# Shaping a Helical Minibinder for Clostridium RecX

Target, regulatory protein RecX from Clostridium (possibly one domain of it): MEDLKKIITKVEIQKRNKDRVNVYINHEFAFACSAELVYIHNIEKGKSVDFNCLNEIIIEDNYIKCKSSALKIIEKVYKTQSQISSKLLEKGYDEKTVIRTIEFLKKYGFINDEKFVQMYIKDKLKSNGRNKIKYDLIKKGIDEKKISEGFVCIESGVEKETAIKLAEKNTTY

Starting minibinder, 64 residues: MRDRQELVARYLKESGRFRAQLRELLRSWLRNEFGSASREELRRRMKELREAFEAAFKELQRRL

Folding the sequences together gives this model.
């Protein structure tokens, strides 16, 4: 019969990473996690824990690590949602954690593939044809619907700017 | 795209400050076997730090 009495017997700050702790249950090492989770989950010596609590901590710690990895990936260069997802999966994060991380990046405005596509098209139309631009965006993992919407948006904006410039010209005294 | 890079960089910087503040509180949490009231006070301070971090970041988003 599995013993269901799991008591935290020691919590110690990691030697090499002061932002993480090692947690001991029944005098044996059980897991490591972010120091932030110590406060959120009341991780302290003498606390009784169950499997559901332990699983929640592990899932949250994986999410914290995944967010940090994602931010480092995009810190200096834009990556599309698809490119980030692929890199995070390659690093070993599970699909649920990756999806959750992408949602975080979008919520905080750290990525926006629709805006990226608009800016890319506007810039590249100066020197490239539509087919090359479309092909390059597909290679970056952007679906054709977003690409088509991006071209419509940029072409309508160009028409408005042209009309404004013509109206300004016609009001010369 | 430049505004987004600055937003990411500031998030990482503020997140680092938040973690440094947590490190200062963590030793107190682990070394001292506080009574219930003292543990609740540390948890309240932790919550206040997290809320201050998120508020500072929201203000940064608004300006950028």
């Amino acid at each position: 019969m599995e013993d269901l009495k799991k008591i935290i017997t020691k919590v110690e700050i990691q030697k090499r990473n002061k932002d993480r702790v090692n947690v001991y249950i029944n005098h044996e090492f059980a897991f490591a996690c972010s120091a932030e989770l110590v406060y959120i989950h009341n991780i302290e010596k003498g606390k009784s824990v169950d499997f559901n609590c332990l699983n929640e901590i592990i899932i949250e710690d994986n999410y914290i690590k995944c967010k940090s990895s994602a931010l480092k990936i995009i810190e200096k260069v834009y990556k599309t949602q698809s490119q980030i997802s692929s890199k995070l999966l390659e690093k070993g994060y599970d699909e649920k954690t990756v999806i959750r991380t992408i949602e975080f990046l979008k919520k905080y405005g750290f990525i926006n593939d629709e805006k990226f596509v608009q800016m890319y098209i506007k810039d590249k139309l100066k020197s490239n044809g539509r087919n090359k631009i479309k092909y390059d965006l597909i290679k970056k993992g952007i679906d054709e619907k977003k690409i088509s919407e991006g071209f419509v948006c940029i072409e309508s904006g160009v028409e408005k700017e042209t009309a404004i410039k013509l109206a300004e010209k016609n009001t010369t005294y | 795209m430049r505004d987004r890079q600055e937003l990411v960089a500031r998030y990482l910087k503020e997140s680092g400050r938040f973690r440094a503040q947590l490190r200062e509180l963590l030793r107190s949490w682990l070394r001292n076997e506080f009574g219930s009231a003292s543990r609740e006070e540390l948890r309240r301070r932790m919550k206040e730090l997290r809320e201050a971090f998120e508020a500072a970041f929201k203000e940064l988003q608004r300006r950028l």

The binder's two helices span an extended site. On the target, L71, I74, F104, Y108 and F110 form a hydrophobic patch at one end. At the other, helical residues E36, V38 and Y39 lie near strand residues V11 and I13 and the charged loop residues K18 and D19.

All structures and binding effects described here are computed predictions, not measurements. Each step mutates the binder and is compared with the parent sequence, the best design so far.

## 1. L12Y + L25Q

Both leucines sit in helix 1, where L12 packs against target L71 and E75, and L25 grazes target Y39. Predicted binding is far weaker, so the parent stays. No reliable complex emerges. Tyrosine may be too bulky for position 12, although either mutation could be responsible.

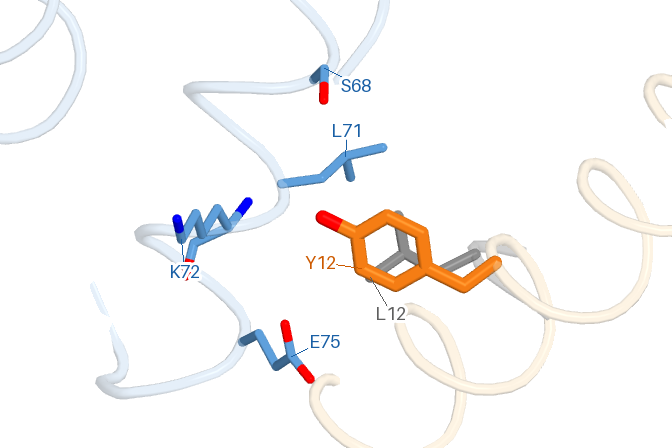
L12Y beside target L71, K72 and E75, with the old side chain gray, the new one orange and target residues blue. In every panel, a dashed line is a polar contact in that particular model; only those that persist from model to model count as bonds in the text.

## 2. F57A + Q61E

In helix 2, F57 rests on target Y108 and F110, while Q61 hydrogen-bonds to the backbone of Y108. The predicted effect is positive, and both mutations enter the parent sequence. The new residues barely reach the target, but binder R4 gains a hydrogen bond to the target G109 backbone, and binder V8 reaches target L71. Removing the phenyl ring may let helix 1 settle more closely.

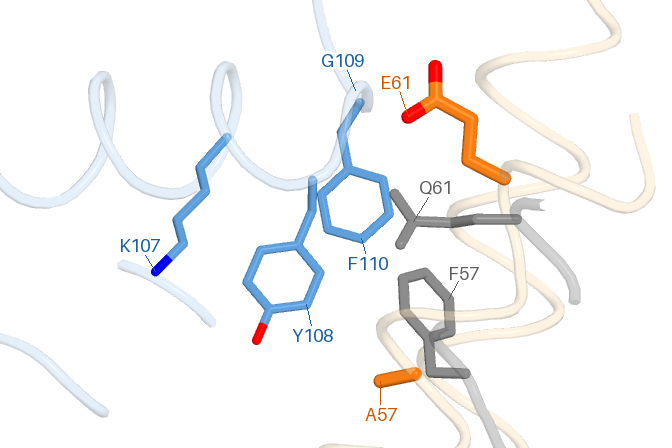
F57A and Q61E near target Y108, G109 and F110.

## 3. L22Q + S38R + M46L

L22 in helix 1 packs on target E36 and Y39. In helix 2, M46 also touches Y39, while S38 has no lasting contact. Predicted binding is stronger, and all three are carried forward. Q22 keeps the packing and adds a side-chain hydrogen bond to target Y39, plausibly suiting this partly polar surface. L46 still meets that tyrosine, and R38 remains free.

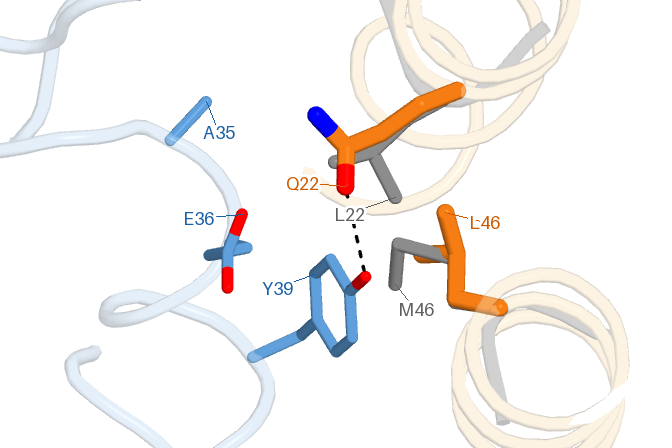
L22Q and M46L with target A35, E36 and Y39.

## 4. Q5M + R23S

Binder Q5 hydrogen-bonds to the backbone of target I74, E75 and K76 and packs on Y78. Binder R23 lies against target K18 and forms a salt bridge with D19. The pair weakens predicted binding and is discarded. M5 packs on target K76, V77 and Y78 without those hydrogen bonds. S23 bonds to the target K18 backbone, probably a poor substitute for the lost charge pair.

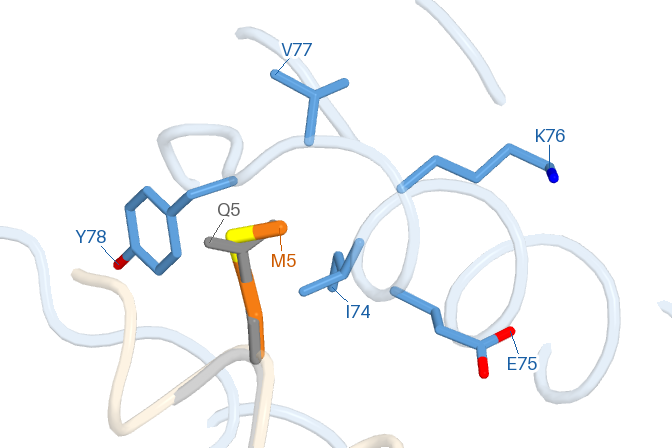
Q5M beside target I74 through Y78.

## 5. Q5V + R23Y + R27W

Q5 and R23 again give up their polar contacts, along with R27, whose positive charge lies near target K18. Here the predicted effect is strongly negative, and the parent is retained. Without a dependable pose the cause is uncertain, but neither aromatic ring can supply a positive partner for target D19.

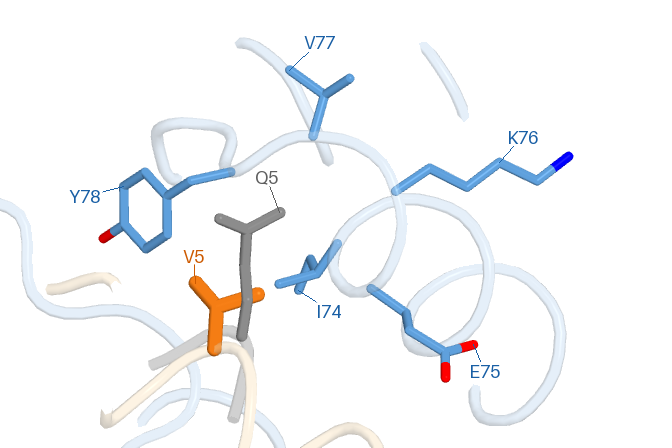
Q5V, laid onto the parent's pose, near target I74 through Y78.

## 6. Q5E + R39G + R45Q

Besides the backbone-binding Q5, this step replaces two helix 2 arginines: R39, paired with target E44, and R45, which has no steady partner. Predicted binding is about the same, and the parent stands. E5 only brushes target E75 and K76, and G39 loses the salt bridge. Both interactions seem dispensable here, perhaps because binder R4 now bonds to the target I74 backbone.

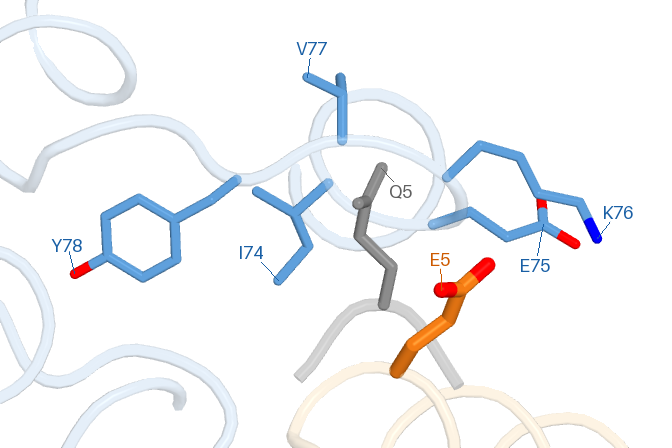
Q5E alongside target I74 through Y78.

## 7. R19Y + Q22L + F34G

Binder R19 touches target D19, Q22 hydrogen-bonds to target Y39, and F34, in the connecting loop, packs on target E44. Predicted binding weakens, so none is kept. Y19 gains hydrogen bonds to target S34 and E36, but L22 shifts from Y39 to target A35, and G34 makes no contact. The new bonds apparently fail to offset the losses.

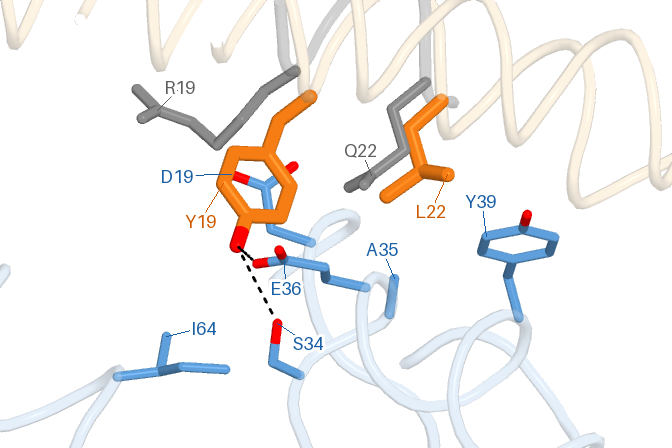
R19Y and Q22L among target D19, S34, A35, E36 and Y39.

## 8. M1Y + F18Y + W29M

The terminal M1 packs on target Y78, K115, F116 and M119. In helix 1, F18 grazes target E36 and Y39, and W29 covers V38 and Y39. The predicted effect is roughly neutral, leaving the parent in place. Y1 has no stable contact and M29 barely meets target V38, while Y18 hydrogen-bonds to target Y39, possibly compensating.

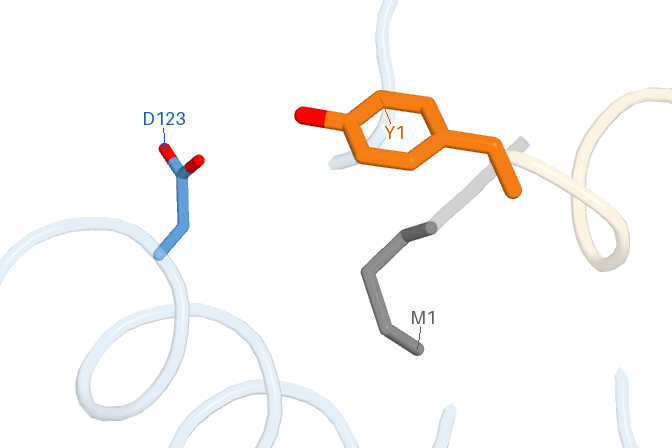
M1Y near target D123, with the old binder laid onto the new pose.

## 9. D3N + L12V + R23F

In helix 1, D3 and R23 form salt bridges with target K115 and D19 respectively, and L12 packs on target L71. Predicted binding is much weaker, and the variant is dropped. No trustworthy pose remains. Losing two charge pairs could explain this, as could valine's shorter reach and lower helix propensity.

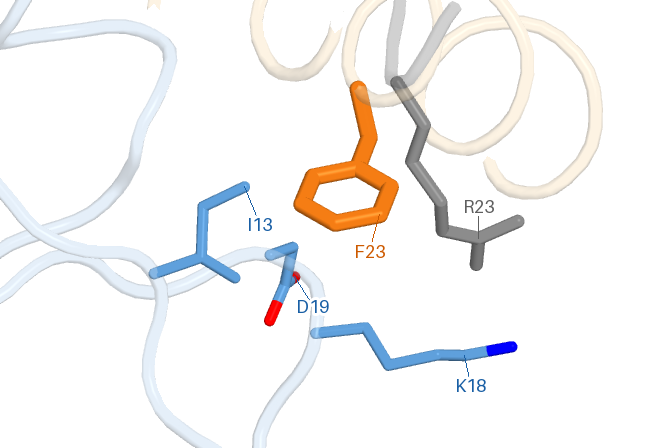
R23F beside target I13, K18 and D19.

## 10. L26M + W29Y + R50L

In helix 1, L26 touches target I13 and A35, and W29 covers V38 and Y39. In helix 2, R50 pairs with target E36 and packs on Y39 and I40. The predicted effect is positive, making this the new parent sequence. M26 now spans target A35, V38 and Y39, Y29 stays on Y39, and L50 rests on I40. Better hydrophobic fit may outweigh the lost salt bridge, though no single mutation can be credited.

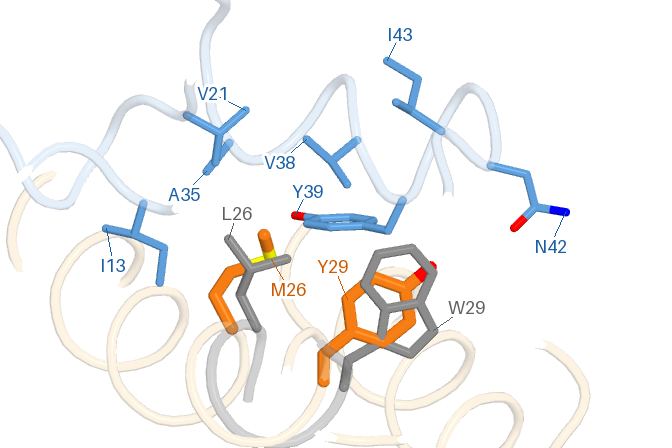
L26M and W29Y near target I13, A35, V38 and Y39.

## 11. R4I + M26F + K58Y

R4 packs on target Y78 and F110 and bonds to the G109 backbone. M26 lies on target A35, V38 and Y39, while K58 in helix 2 touches target Y108, close to the like-charged K107. Predicted binding hardly changes, and the parent continues. I4 keeps the packing, F26 additionally reaches target I13 and V21, and Y58 packs on target K107 and Y108. Losses elsewhere, including binder V8 against target I74, may cancel these gains.

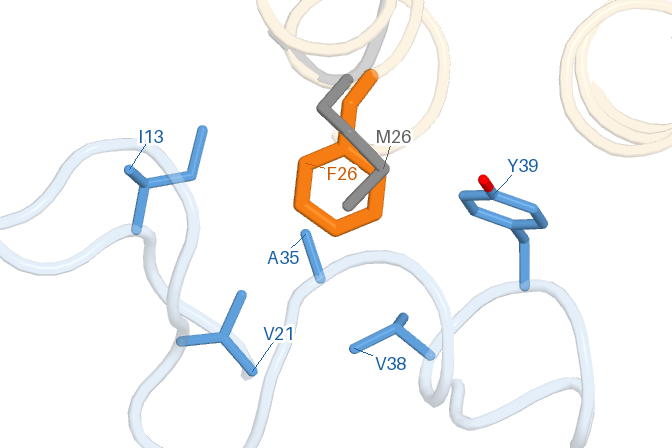
M26F among target I13, V21, A35, V38 and Y39.

## 12. D3L + L12P + R23Y

D3 and R23 hold their salt bridges to target K115 and D19, and L12 lies against target L71 and E75. A large negative effect is predicted, so the mutations are set aside. The complex cannot be modelled reliably. Proline probably disrupts helix 1, and both charge pairs are removed as well.

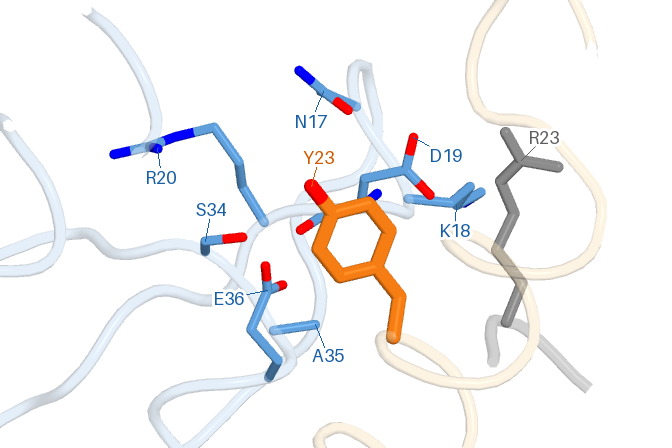
R23Y, laid onto the parent's pose, near target K18, D19 and R20.

## 13. D3I + K58I

D3 pairs with target K115, while K58 sits by target K107 and Y108. Predicted binding stays level, and the parent is unchanged. I3 loses contact, whereas I58 packs on both of its target neighbors. The D3 salt bridge thus appears optional, shifting suspicion in steps 9 and 12 toward positions 12 and 23.

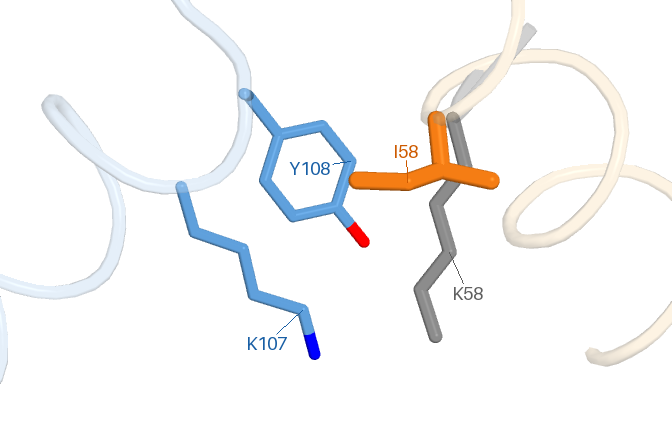
K58I beside target K107 and Y108.

## 14. R19D + E54I + E61Y

Binder R19 touches target D19 and forms a salt bridge with E36. In helix 2, E54 and E61 only skim target Y108. Predicted binding becomes far weaker, and the parent is kept. No convincing pose is found, but an aspartate between two target carboxylates would plausibly be repelled.

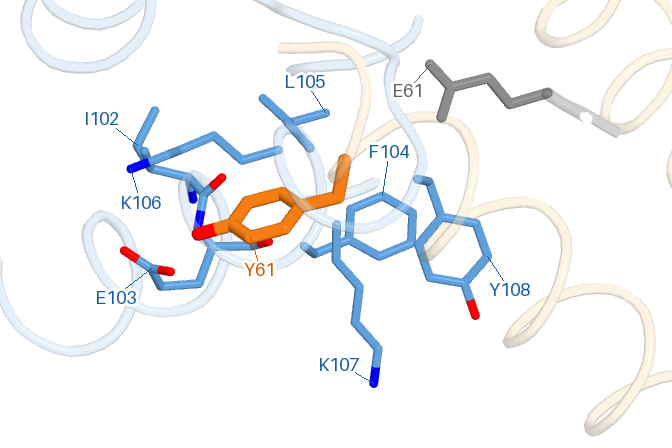
E61Y, laid onto the parent's pose, near target F104, K107 and Y108.

## 15. R4N + F34S + K58E

R4 meets target Y78, G109 and F110, F34 rests on target E44, and K58 neighbors target K107. The predicted effect is about neutral, so none is adopted. N4 preserves the packing and backbone hydrogen bond, S34 bonds to target E44 and the K45 backbone, and E58 pairs with target K107. The contacts do not explain why this better polar matching brings no gain.

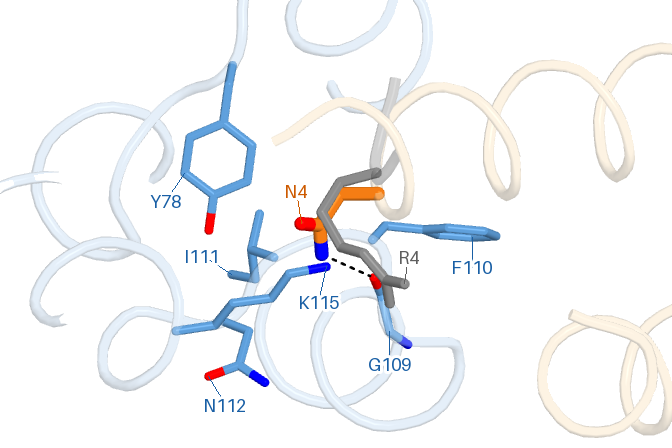
R4N near target Y78, G109, F110 and K115.

## 16. M1S + Q22L

M1 packs on target Y78, K115, F116 and M119, while Q22 touches target E36 and bonds to Y39. The outcome is much weaker predicted binding, and both are rejected. S1 retains only target Y78, and L22 again leaves Y39. Since step 8 tolerates losing the M1 contacts, Q22L is the likelier cause, consistent with steps 3 and 7.

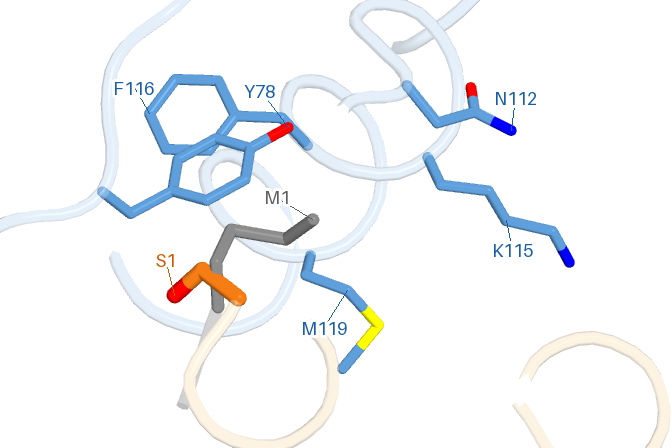
M1S with target Y78, K115, F116 and M119.

## 17. M1V + Y11I

M1 covers its terminal patch, and Y11 in helix 1 spans target L71, F104, Y108 and F110. The predicted effect is sharply negative, and the parent remains. V1 still touches target F116 and M119, but I11 reaches only F110. Isoleucine probably cannot fill the space that the tyrosine ring occupies.

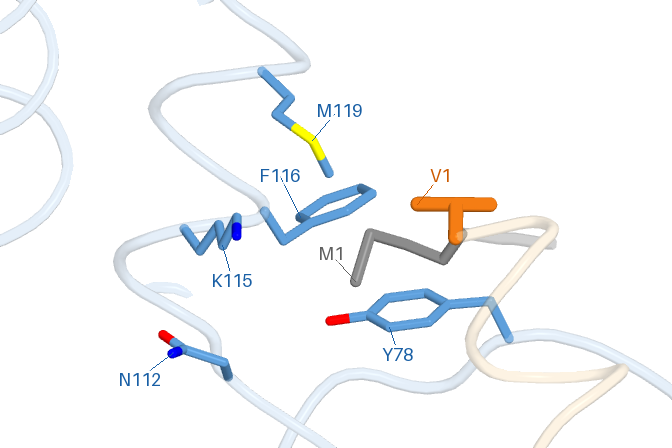
M1V with target Y78, K115, F116 and M119.

## The resulting design

The best design comes from step 10 and carries L22Q + L26M + W29Y + S38R + M46L + R50L + F57A + Q61E. Its interface is modelled with confidence, and its predicted binding is far stronger than that of the starting design.

Final sequence: MRDRQELVARYLKESGRFRAQQRELMRSYLRNEFGSARREELRRRLKELLEAFEAAAKELERRL

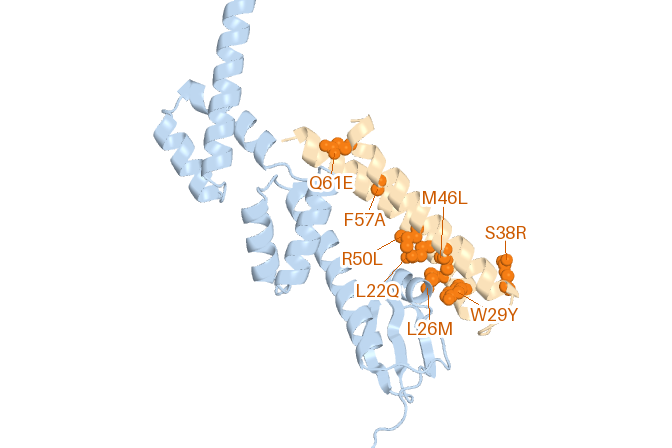
The final complex, with the target pale blue, the binder pale orange and side chains that differ from the start as orange spheres.

## What this target wants from a binder

Because every step combines mutations, single-position preferences remain inferences. At the target's L71, F104, Y108 and F110 patch, the predictions favor aromatic Y11 with aliphatic L7, V8 and L12 on the binder, and a small residue at 57. Around target Y39 and I40, they favor a hydrogen-bonding glutamine at 22, a sizeable hydrophobic residue at 26, tyrosine at 29 and leucines at 46 and 50. Target D19 and E36 appear best served by arginines at binder positions 23 and 19.

Binder positions 3, 4 and 58 tolerate varied chemistry, and extra contacts alone do not ensure stronger predicted binding. The predictions argue against shrinking Y11, replacing L12 or R23, returning leucine to 22, or placing an acid at 19.